The starting design was an 83-residue minibinder that laid two helices, joined by a loop, against the chemotaxis protein CheW.

Target sequence: MGEEKKVIVFALAHEEYGVEVDKVRTIERLVPLTRVPKTPAFVKGVMNLRGVVIPVIDLRTRFGLPASEETDSSRIIIVAVNEMEVGLIVDSANDVLDINTDEVETPPEVVGGIKAKYLDGIAKIGEDRLLVLMNLEQVLNKEEIIQLEQFEG

Starting design: QSEEAFEELQREFMEEFLEVIAELLYLMFGEEGEGGDSRERRRRLRRLLRKYKEFQKAHRALEDGDYEEFEKEFEEILRRYRQ

The two are predicted to dock like this:
């Protein structure tokens, strides 16, 4: 009997992705960002969200996906990983779904241009939707650090 | 004069805060040479996260207009990390 988990659905480059709702603090419209020098290109800068300074990452750039203009549908998903809040720029974020973990399939090596190491799996939603489940810890941390924490040694 | 000193303090604070944020992001995403010490990196991450939280606390005081609390918090940060 698998566990049911609730995910926020977002879009990147015409594909739908999911992240666990428990890791999402809020979803914001795009706002002007303050640049931070000497950061990777996918770091767009920081935002001030009600007194909290939050770094913001462009997921298209993080994954090497084709560039696209930001639109009125674009959002910043604020997530918590390692006791740090991080903003993720996505193409849209309009849906919340329940996923049974028993129905999550192993992803192929690449899905939508994104390597499987960044994914928890793929879920079918009804008959016609595929939802790519994103592993925020892999996306937001170096692989070496994650492996050390898993072994706890 | 004291307004100029306070504006300089805020500028210094934000510069240091952004440096902490950049260092955190580099540690989390940066490519380092293979064979780095993973325990050392994990200890550094913990220290930076603690420092980041202290900067956030001071920043909230500044945003709330509690300038006395902000100065107190930033002075504690400087004392703790400027050894």
């Amino acid at each position: 009997m698998g566990e049911e988990k609730k995910v926020i659905v977002f879009a990147l480059a015409h594909e739908e992705y999911g992240v666990e709702v428990d890791k999402v603090r809020t979803i914001e419209r795009l706002v002007p960002l303050t640049r931070v020098p000497k950061t990777p290109a996918f770091v767009k800068g920081v935002m001030n969200l009600r007194g909290v300074v939050i770094p913001v990452i462009d997921l298209r750039t993080r994954f090497g996906l084709p560039a696209s203009e930001e639109t009125d549908s674009s959002r910043i998903i604020i997530v918590a990983v390692n006791e740090m809040e991080v903003g993720l720029i996505v193409d849209s974020a309009n849906d919340v779904l329940d996923i049974n973990t028993d129905e999550v399939e192993t992803p192929p090596e690449v899905v939508g241009g994104i390597k499987a190491k960044y994914l928890d799996g793929i879920a079918k939603i009804g008959e016609d939707r595929l939802l790519v489940l994103m592993n925020l810890e892999q996306v937001l941390n170096k692989e070496e650090i994650i492996q050390l924490e898993q072994f706890e040694g | 004069q004291s307004e100029e000193a306070f504006e300089e303090l805020q500028r210094e604070f934000m510069e240091e805060f952004l440096e902490v944020i950049a260092e955190l992001l580099y540690l989390m995403f940066g490519e380092e040479g293979e064979g780095g010490d993973s325990r050392e990196r994990r200890r550094r991450l913990r220290r930076l996260l603690r420092k980041y939280k202290e900067f956030q606390k001071a920043h909230r005081a500044l945003e709330d207009g509690d300038y006395e609390e902000f100065e107190k918090e930033f002075e504690e940060i400087l004392r703790r990390y400027r050894q």

The binder's first helix was the hydrophobic side of the interface, with Phe17, Leu18, Ile21, Leu24, Leu25, Met28 and Phe29 covering a patch that included target Val46, Val53, Pro55, Ile57 and Met84. The second helix made more polar contacts, running from target Glu144 to the backbone around target Gly51 and Val53. All structures and outcomes here came from a prediction model, and none was measured experimentally. Each design was compared with its parent, the best design up to that point.

The first design changed serine 38 to leucine and was far less likely to bind, by the model. The serine, on the second helix, had hydrogen-bonded to target Glu144. Leucine offers that carboxylate no donor and needs more room, and either could explain why the binder could no longer be placed reliably.

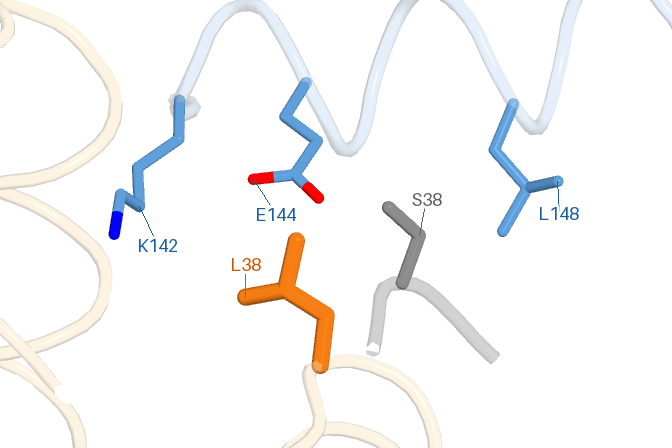
Serine 38 to leucine, overlaid on the parent's pose near target Lys142, Glu144 and Leu148, with the old side chain gray, the new one orange and the target blue. Only one of the repeated predictions is pictured each time, with dashes for its possible hydrogen bonds; the discussion ignores those that don't recur across predictions.

Changing glutamate 31 to arginine, arginine 39 to lysine and glutamine 56 to glutamate also made predicted binding much less likely, leaving the pose uncertain. Binder residues 31 and 39 had contributed little contact, whereas Gln56 had hydrogen-bonded to the backbone of target Val53. Losing that amide was a plausible cause, though it was not isolated.

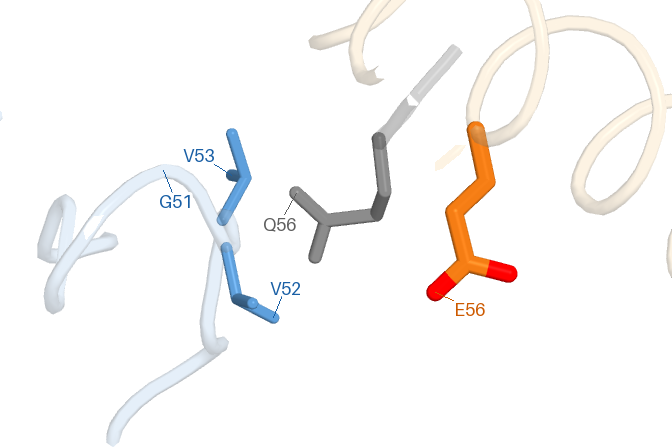
Glutamine 56 to glutamate, with target Gly51, Val52 and Val53.

With methionine 28 to aspartate, the modelled chance of binding fell sharply and no dependable pose emerged. Near the end of the first helix, the methionine had rested against target Met84 while its backbone bonded to that of target Lys142. A short, charged side chain probably suited this greasy spot poorly.

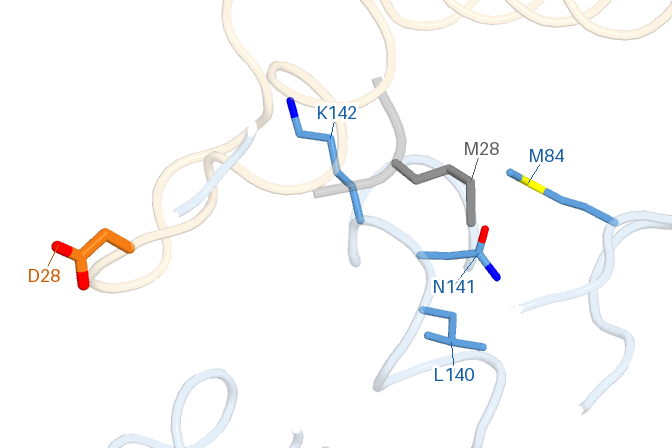
Methionine 28 to aspartate, overlaid on the parent's pose beside target Met84, Leu140 and Lys142.

Glutamine 56 to asparagine gave a design more likely to bind, by the model, and it became the parent. Asparagine kept the hydrogen bond to the target's Val53 backbone and still lay against Val52, with less packing against Val53 itself. The contacts showed no clear gain, but a shorter amide may make the same bond with less flexibility to give up.

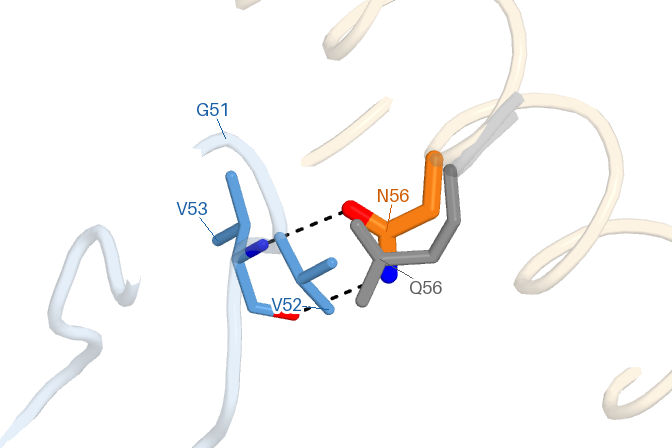
Glutamine 56 to asparagine, with target Gly51, Val52 and Val53.

The next design combined isoleucine 21 to lysine, leucine 49 to isoleucine and lysine 53 to phenylalanine, and the model rated it far less likely to bind. Binder Ile21 had touched target Val46, Leu49 had touched target Met84, and Lys53 had formed a salt bridge with target Glu83. A charge in the hydrophobic face might account for the loss of a credible pose, but any of the replacements could have contributed.

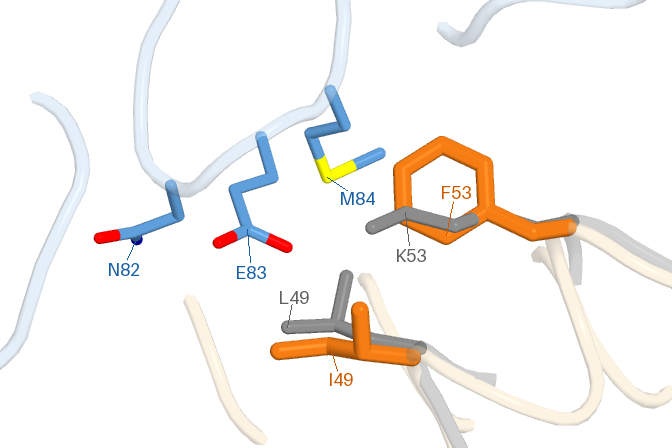
Lysine 53 to phenylalanine and leucine 49 to isoleucine, overlaid on the parent's pose near target Asn82, Glu83 and Met84.

Alanine 22 to aspartate, leucine 27 to histidine and serine 38 to isoleucine together lowered the predicted likelihood of binding greatly. Binder residues 22 and 27 had only grazed the target. Ile38 lost the serine's contacts with target Glu144 and Leu148, the binder shifted, and its Gly30 backbone let go of target Lys142. This echoed the leucine result at position 38 without isolating it.

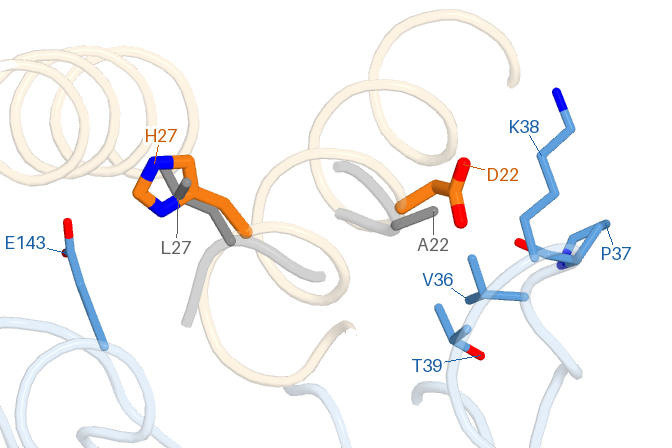
Alanine 22 to aspartate and leucine 27 to histidine, with target Val36, Pro37, Lys38, Thr39 and Glu143.

Glutamate 32 to isoleucine left predicted binding about as likely as before, and the parent stayed. Neither side chain at this loop position engaged the target consistently, which probably explained the tolerance.

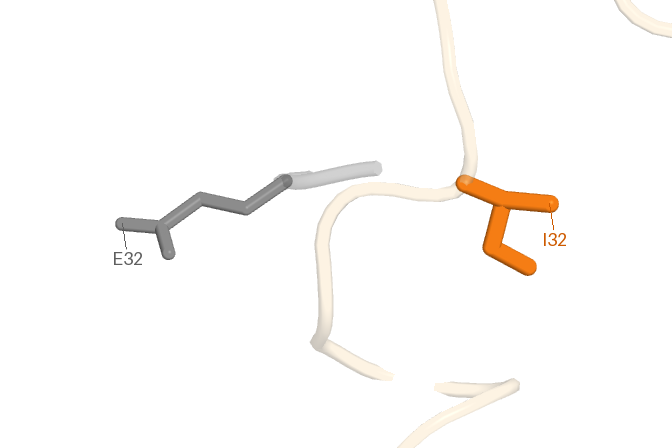
Glutamate 32 to isoleucine, with the old binder overlaid on the new pose and no target residue near enough to draw.

After asparagine 56 to aspartate, the design was much less likely to bind, by the model. Aspartate only brushed target Val52 and lost the bond to the Val53 backbone. Binder Ile21 and Met28 also lost their contacts with target Val46 and Lys142, respectively. The two side chains are nearly the same shape, so the result pointed to chemistry: an amide can donate a hydrogen bond to a backbone carbonyl, and a carboxylate cannot.

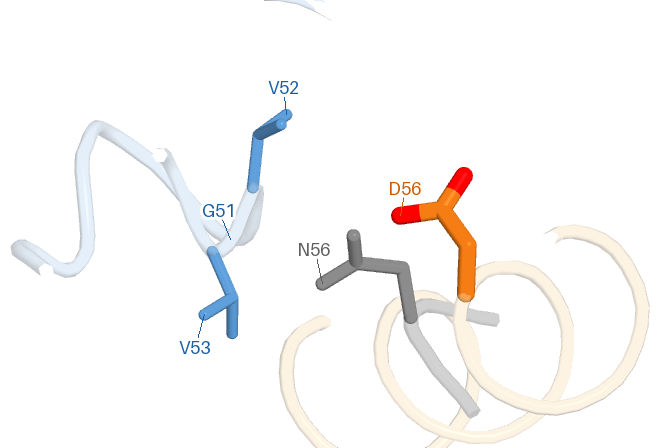
Asparagine 56 to aspartate, with target Gly51, Val52 and Val53.

A design carrying leucine 24 to asparagine, arginine 42 to lysine and glutamate 63 to lysine was predicted to be far less likely to bind, and its placement was unresolved. Binder Leu24 had leaned on target Met84, Arg42 had met target Leu148 and paired with Glu152, and Glu63 had hydrogen-bonded to target Asn48. With all of these disturbed, the cause could not be assigned.

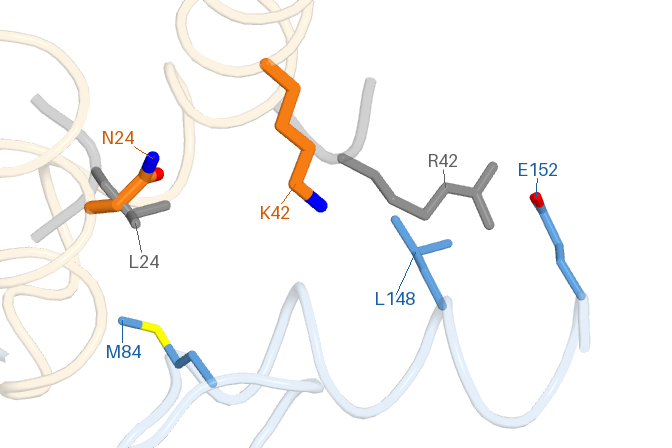
Arginine 42 to lysine and leucine 24 to asparagine, overlaid on the parent's pose near target Met84, Leu148 and Glu152.

Leucine 25 to valine made no appreciable difference to the modelled chance of binding and was not kept. Valine still reached target Val43 and Pro55, suggesting that a smaller hydrophobic side chain sufficed at this point on the first helix.

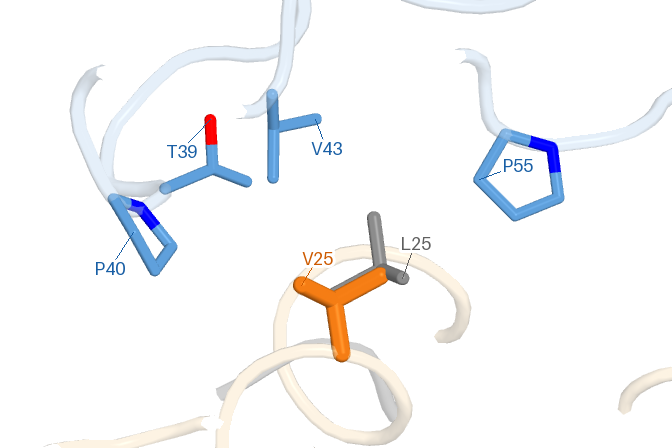
Leucine 25 to valine, with target Thr39, Pro40, Val43 and Pro55.

Arginine 39 to asparagine was about as likely to bind as the parent, by the model, and was set aside. The arginine had only skimmed target Leu148, so little was lost when asparagine made no lasting contact.

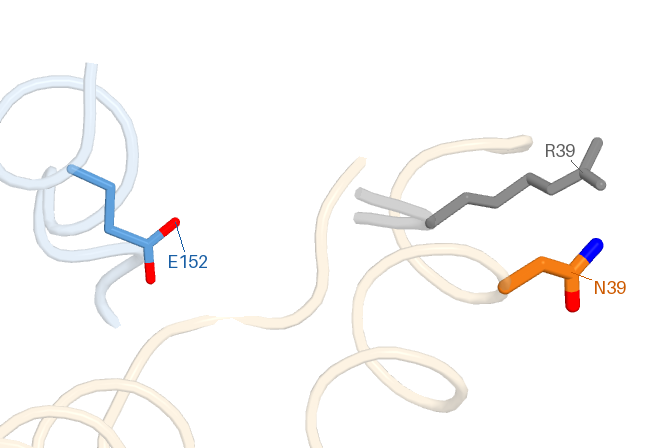
Arginine 39 to asparagine, near target Glu152.

Leucine 45 to phenylalanine also left the predicted odds of binding level, so the parent stood. The ring kept leucine's contact with target Ile145 and added Asn82 and Leu148. Meanwhile binder Ser38 parted from target Leu148, and Arg42 lost its salt bridge to target Glu152. The gains and losses may have cancelled.

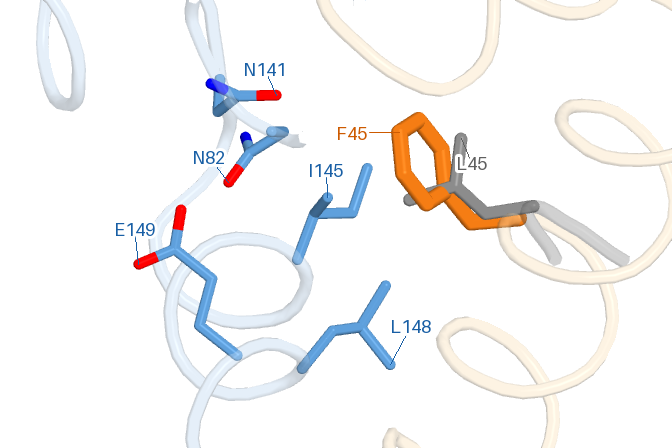
Leucine 45 to phenylalanine, with target Asn82, Ile145 and Leu148.

Arginine 42 to methionine, asparagine 56 to leucine and arginine 60 to lysine made binding far less likely in the model. Binder Met42 gave up target Leu148 and Glu152 for a faint touch on Ile145, while position 60 remained marginal. Leu56 still met target Val52 but could not hydrogen-bond to the Val53 backbone. That fitted the aspartate result, although the other replacements may have shared the cost.

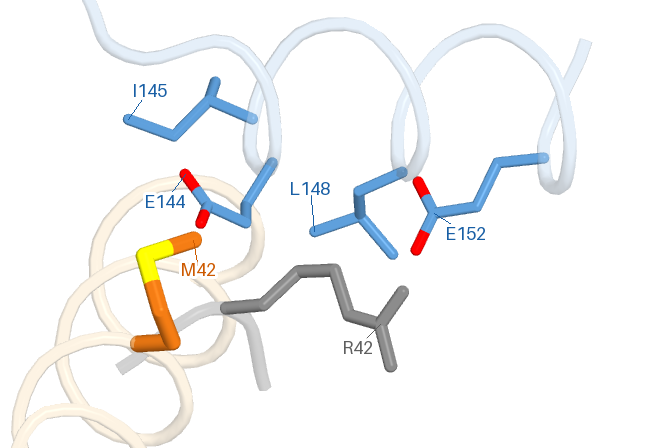
Arginine 42 to methionine, with target Glu144, Ile145, Leu148 and Glu152.

For lysine 53 to asparagine, the predicted likelihood of binding hardly moved, and the replacement was dropped. Asparagine lost the salt bridge to target Glu83, and binder Arg42 lost its own to target Glu152. Neither charge pair appeared essential.

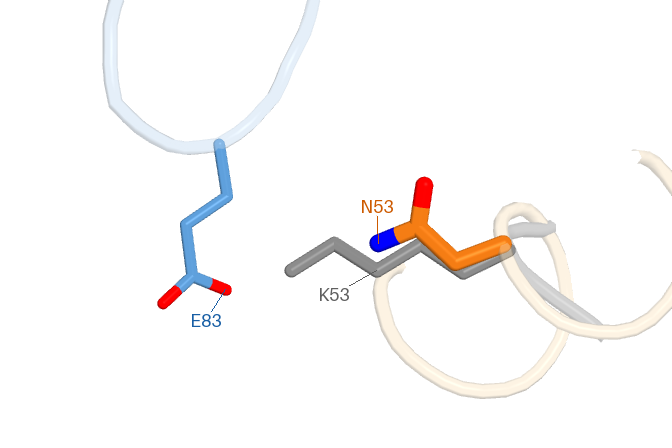
Lysine 53 to asparagine, beside target Glu83.

Arginine 42 to tyrosine was far less likely to bind, by the model, which found no trustworthy pose. The arginine had lain along target Leu148 and paired with Glu152, but other designs had shed that salt bridge harmlessly. Tyrosine may have fitted badly in this parent, though the contacts did not show why.

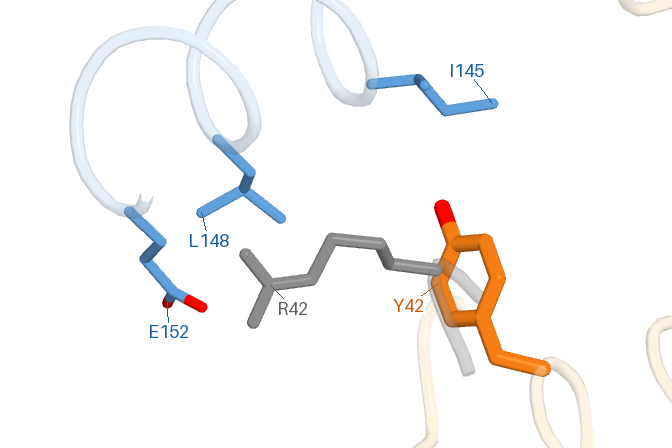
Arginine 42 to tyrosine, overlaid on the parent's pose near target Ile145, Leu148 and Glu152.

Tyrosine 26 to asparagine, glycine 33 to aspartate and glutamate 63 to tyrosine raised the modelled likelihood of binding, and all were carried into a new parent. Where Tyr26 had just brushed target Lys38, asparagine hydrogen-bonded to its backbone. Asp33 gave a previously unengaged loop position a salt bridge to target Lys142, despite the like charge of target Glu144 nearby. Tyr63 traded the bond to target Asn48 for packing against Arg50, keeping contact with Gly51. Binder Arg60 also settled against target Gly51, while Ser38 loosened and Arg42 left target Glu152. No single replacement could be credited.

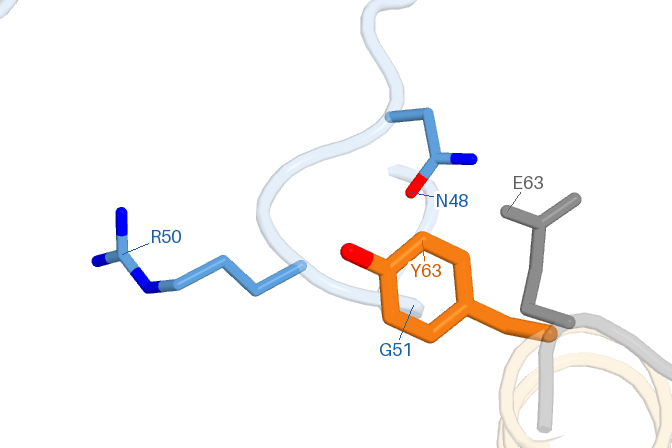
Glutamate 63 to tyrosine, with target Asn48, Arg50 and Gly51.

Leucine 24 to phenylalanine, glutamate 31 to methionine and arginine 42 to phenylalanine produced a design about as likely to bind, by the model, and were not adopted. Binder Phe24 stayed against target Met84, though Met28 lost that contact. Met31 reached target Pro40, and Phe42 spread from target Leu148 to Glu149 and Glu152. A ring could therefore occupy position 42, and the contrast with tyrosine might have reflected its hydroxyl, the different parent or the accompanying replacements.

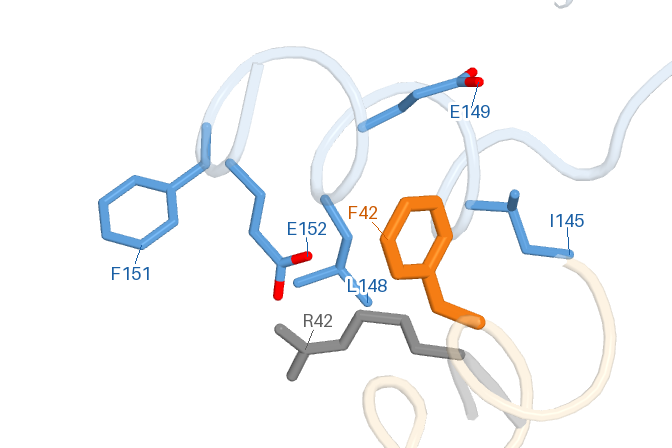
Arginine 42 to phenylalanine, with target Leu148, Glu149 and Glu152.

Serine 38 to proline left the model's estimate of binding essentially unchanged, and the parent was retained. By then the serine no longer bonded to target Glu144 and only grazed Leu148, and proline made no regular contact. The earlier sensitivity here may have depended on that bond, or on the bulk of leucine and isoleucine.

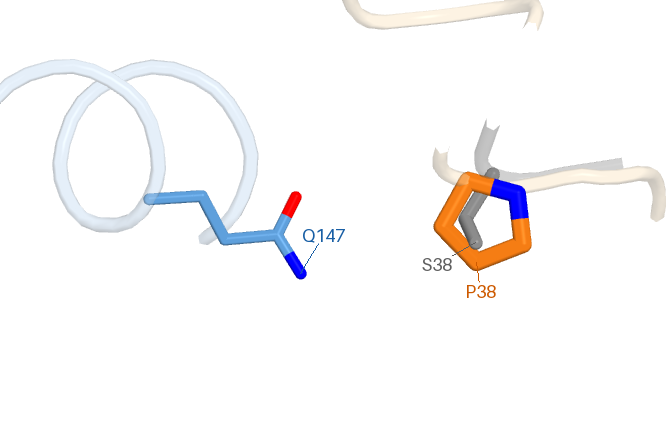
Serine 38 to proline, near target Gln147.

With arginine 46 to glutamine, predicted binding was again about as likely as for the parent, which stayed. Glutamine reached target Leu148 from a previously unengaged spot on the second helix, and binder Leu49 regained target Met84, but the extra packing brought no evident benefit.

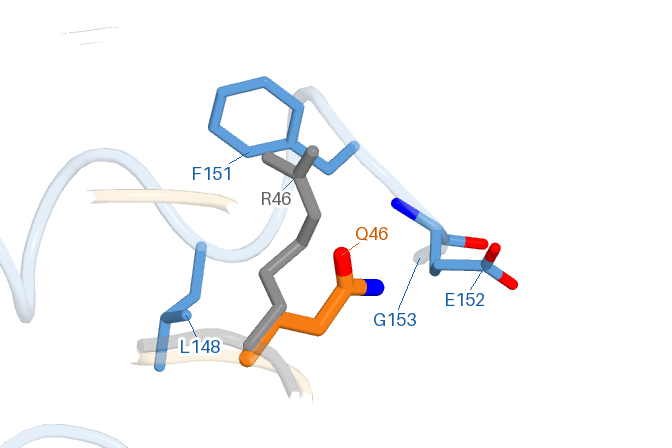
Arginine 46 to glutamine, with target Leu148, Phe151 and Glu152.

The best design overall carried glutamine 56 to asparagine, tyrosine 26 to asparagine, glycine 33 to aspartate and glutamate 63 to tyrosine. By the model, it was far more likely to bind than the starting design, and its interface was predicted with confidence.

Final design: QSEEAFEELQREFMEEFLEVIAELLNLMFGEEDEGGDSRERRRRLRRLLRKYKEFNKAHRALYDGDYEEFEKEFEEILRRYRQ

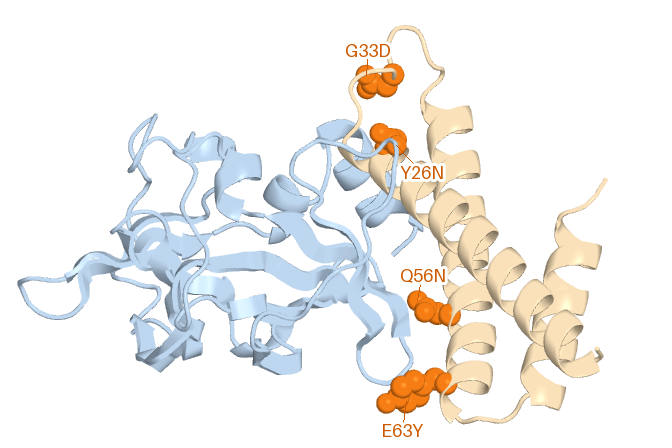
The whole final complex, with the target pale blue, the binder pale orange and the side chains that differ from the start as orange spheres.

The predictions favored a hydrophobic first helix, with binder Phe17, Leu18, Ile21, Leu25 and Phe29 covering target Phe42, Val43, Val46, Val53, Pro55, Ile57 and Leu140, and with Leu24 and Met28 against target Met84. They also favored hydrogen bonds to the target's backbone, made by binder Tyr52 and Asn56 to Val53, His59 to Gly51, and Met28 to Lys142. The clearest preference was a neutral amide at binder position 56, ideally asparagine. An amide at 26, an acid at 33 and an aromatic ring at 63 were favored as a set.

The predictions argued against an acid at binder position 28 or 56 and, in the parents tested, leucine at 38 or tyrosine at 42. Charged or polar residues at 21 and 24 were suspect, though never tested alone. Salt bridges to target Glu83 and Glu152 appeared dispensable, and extra packing around target Leu148 brought no predicted gain.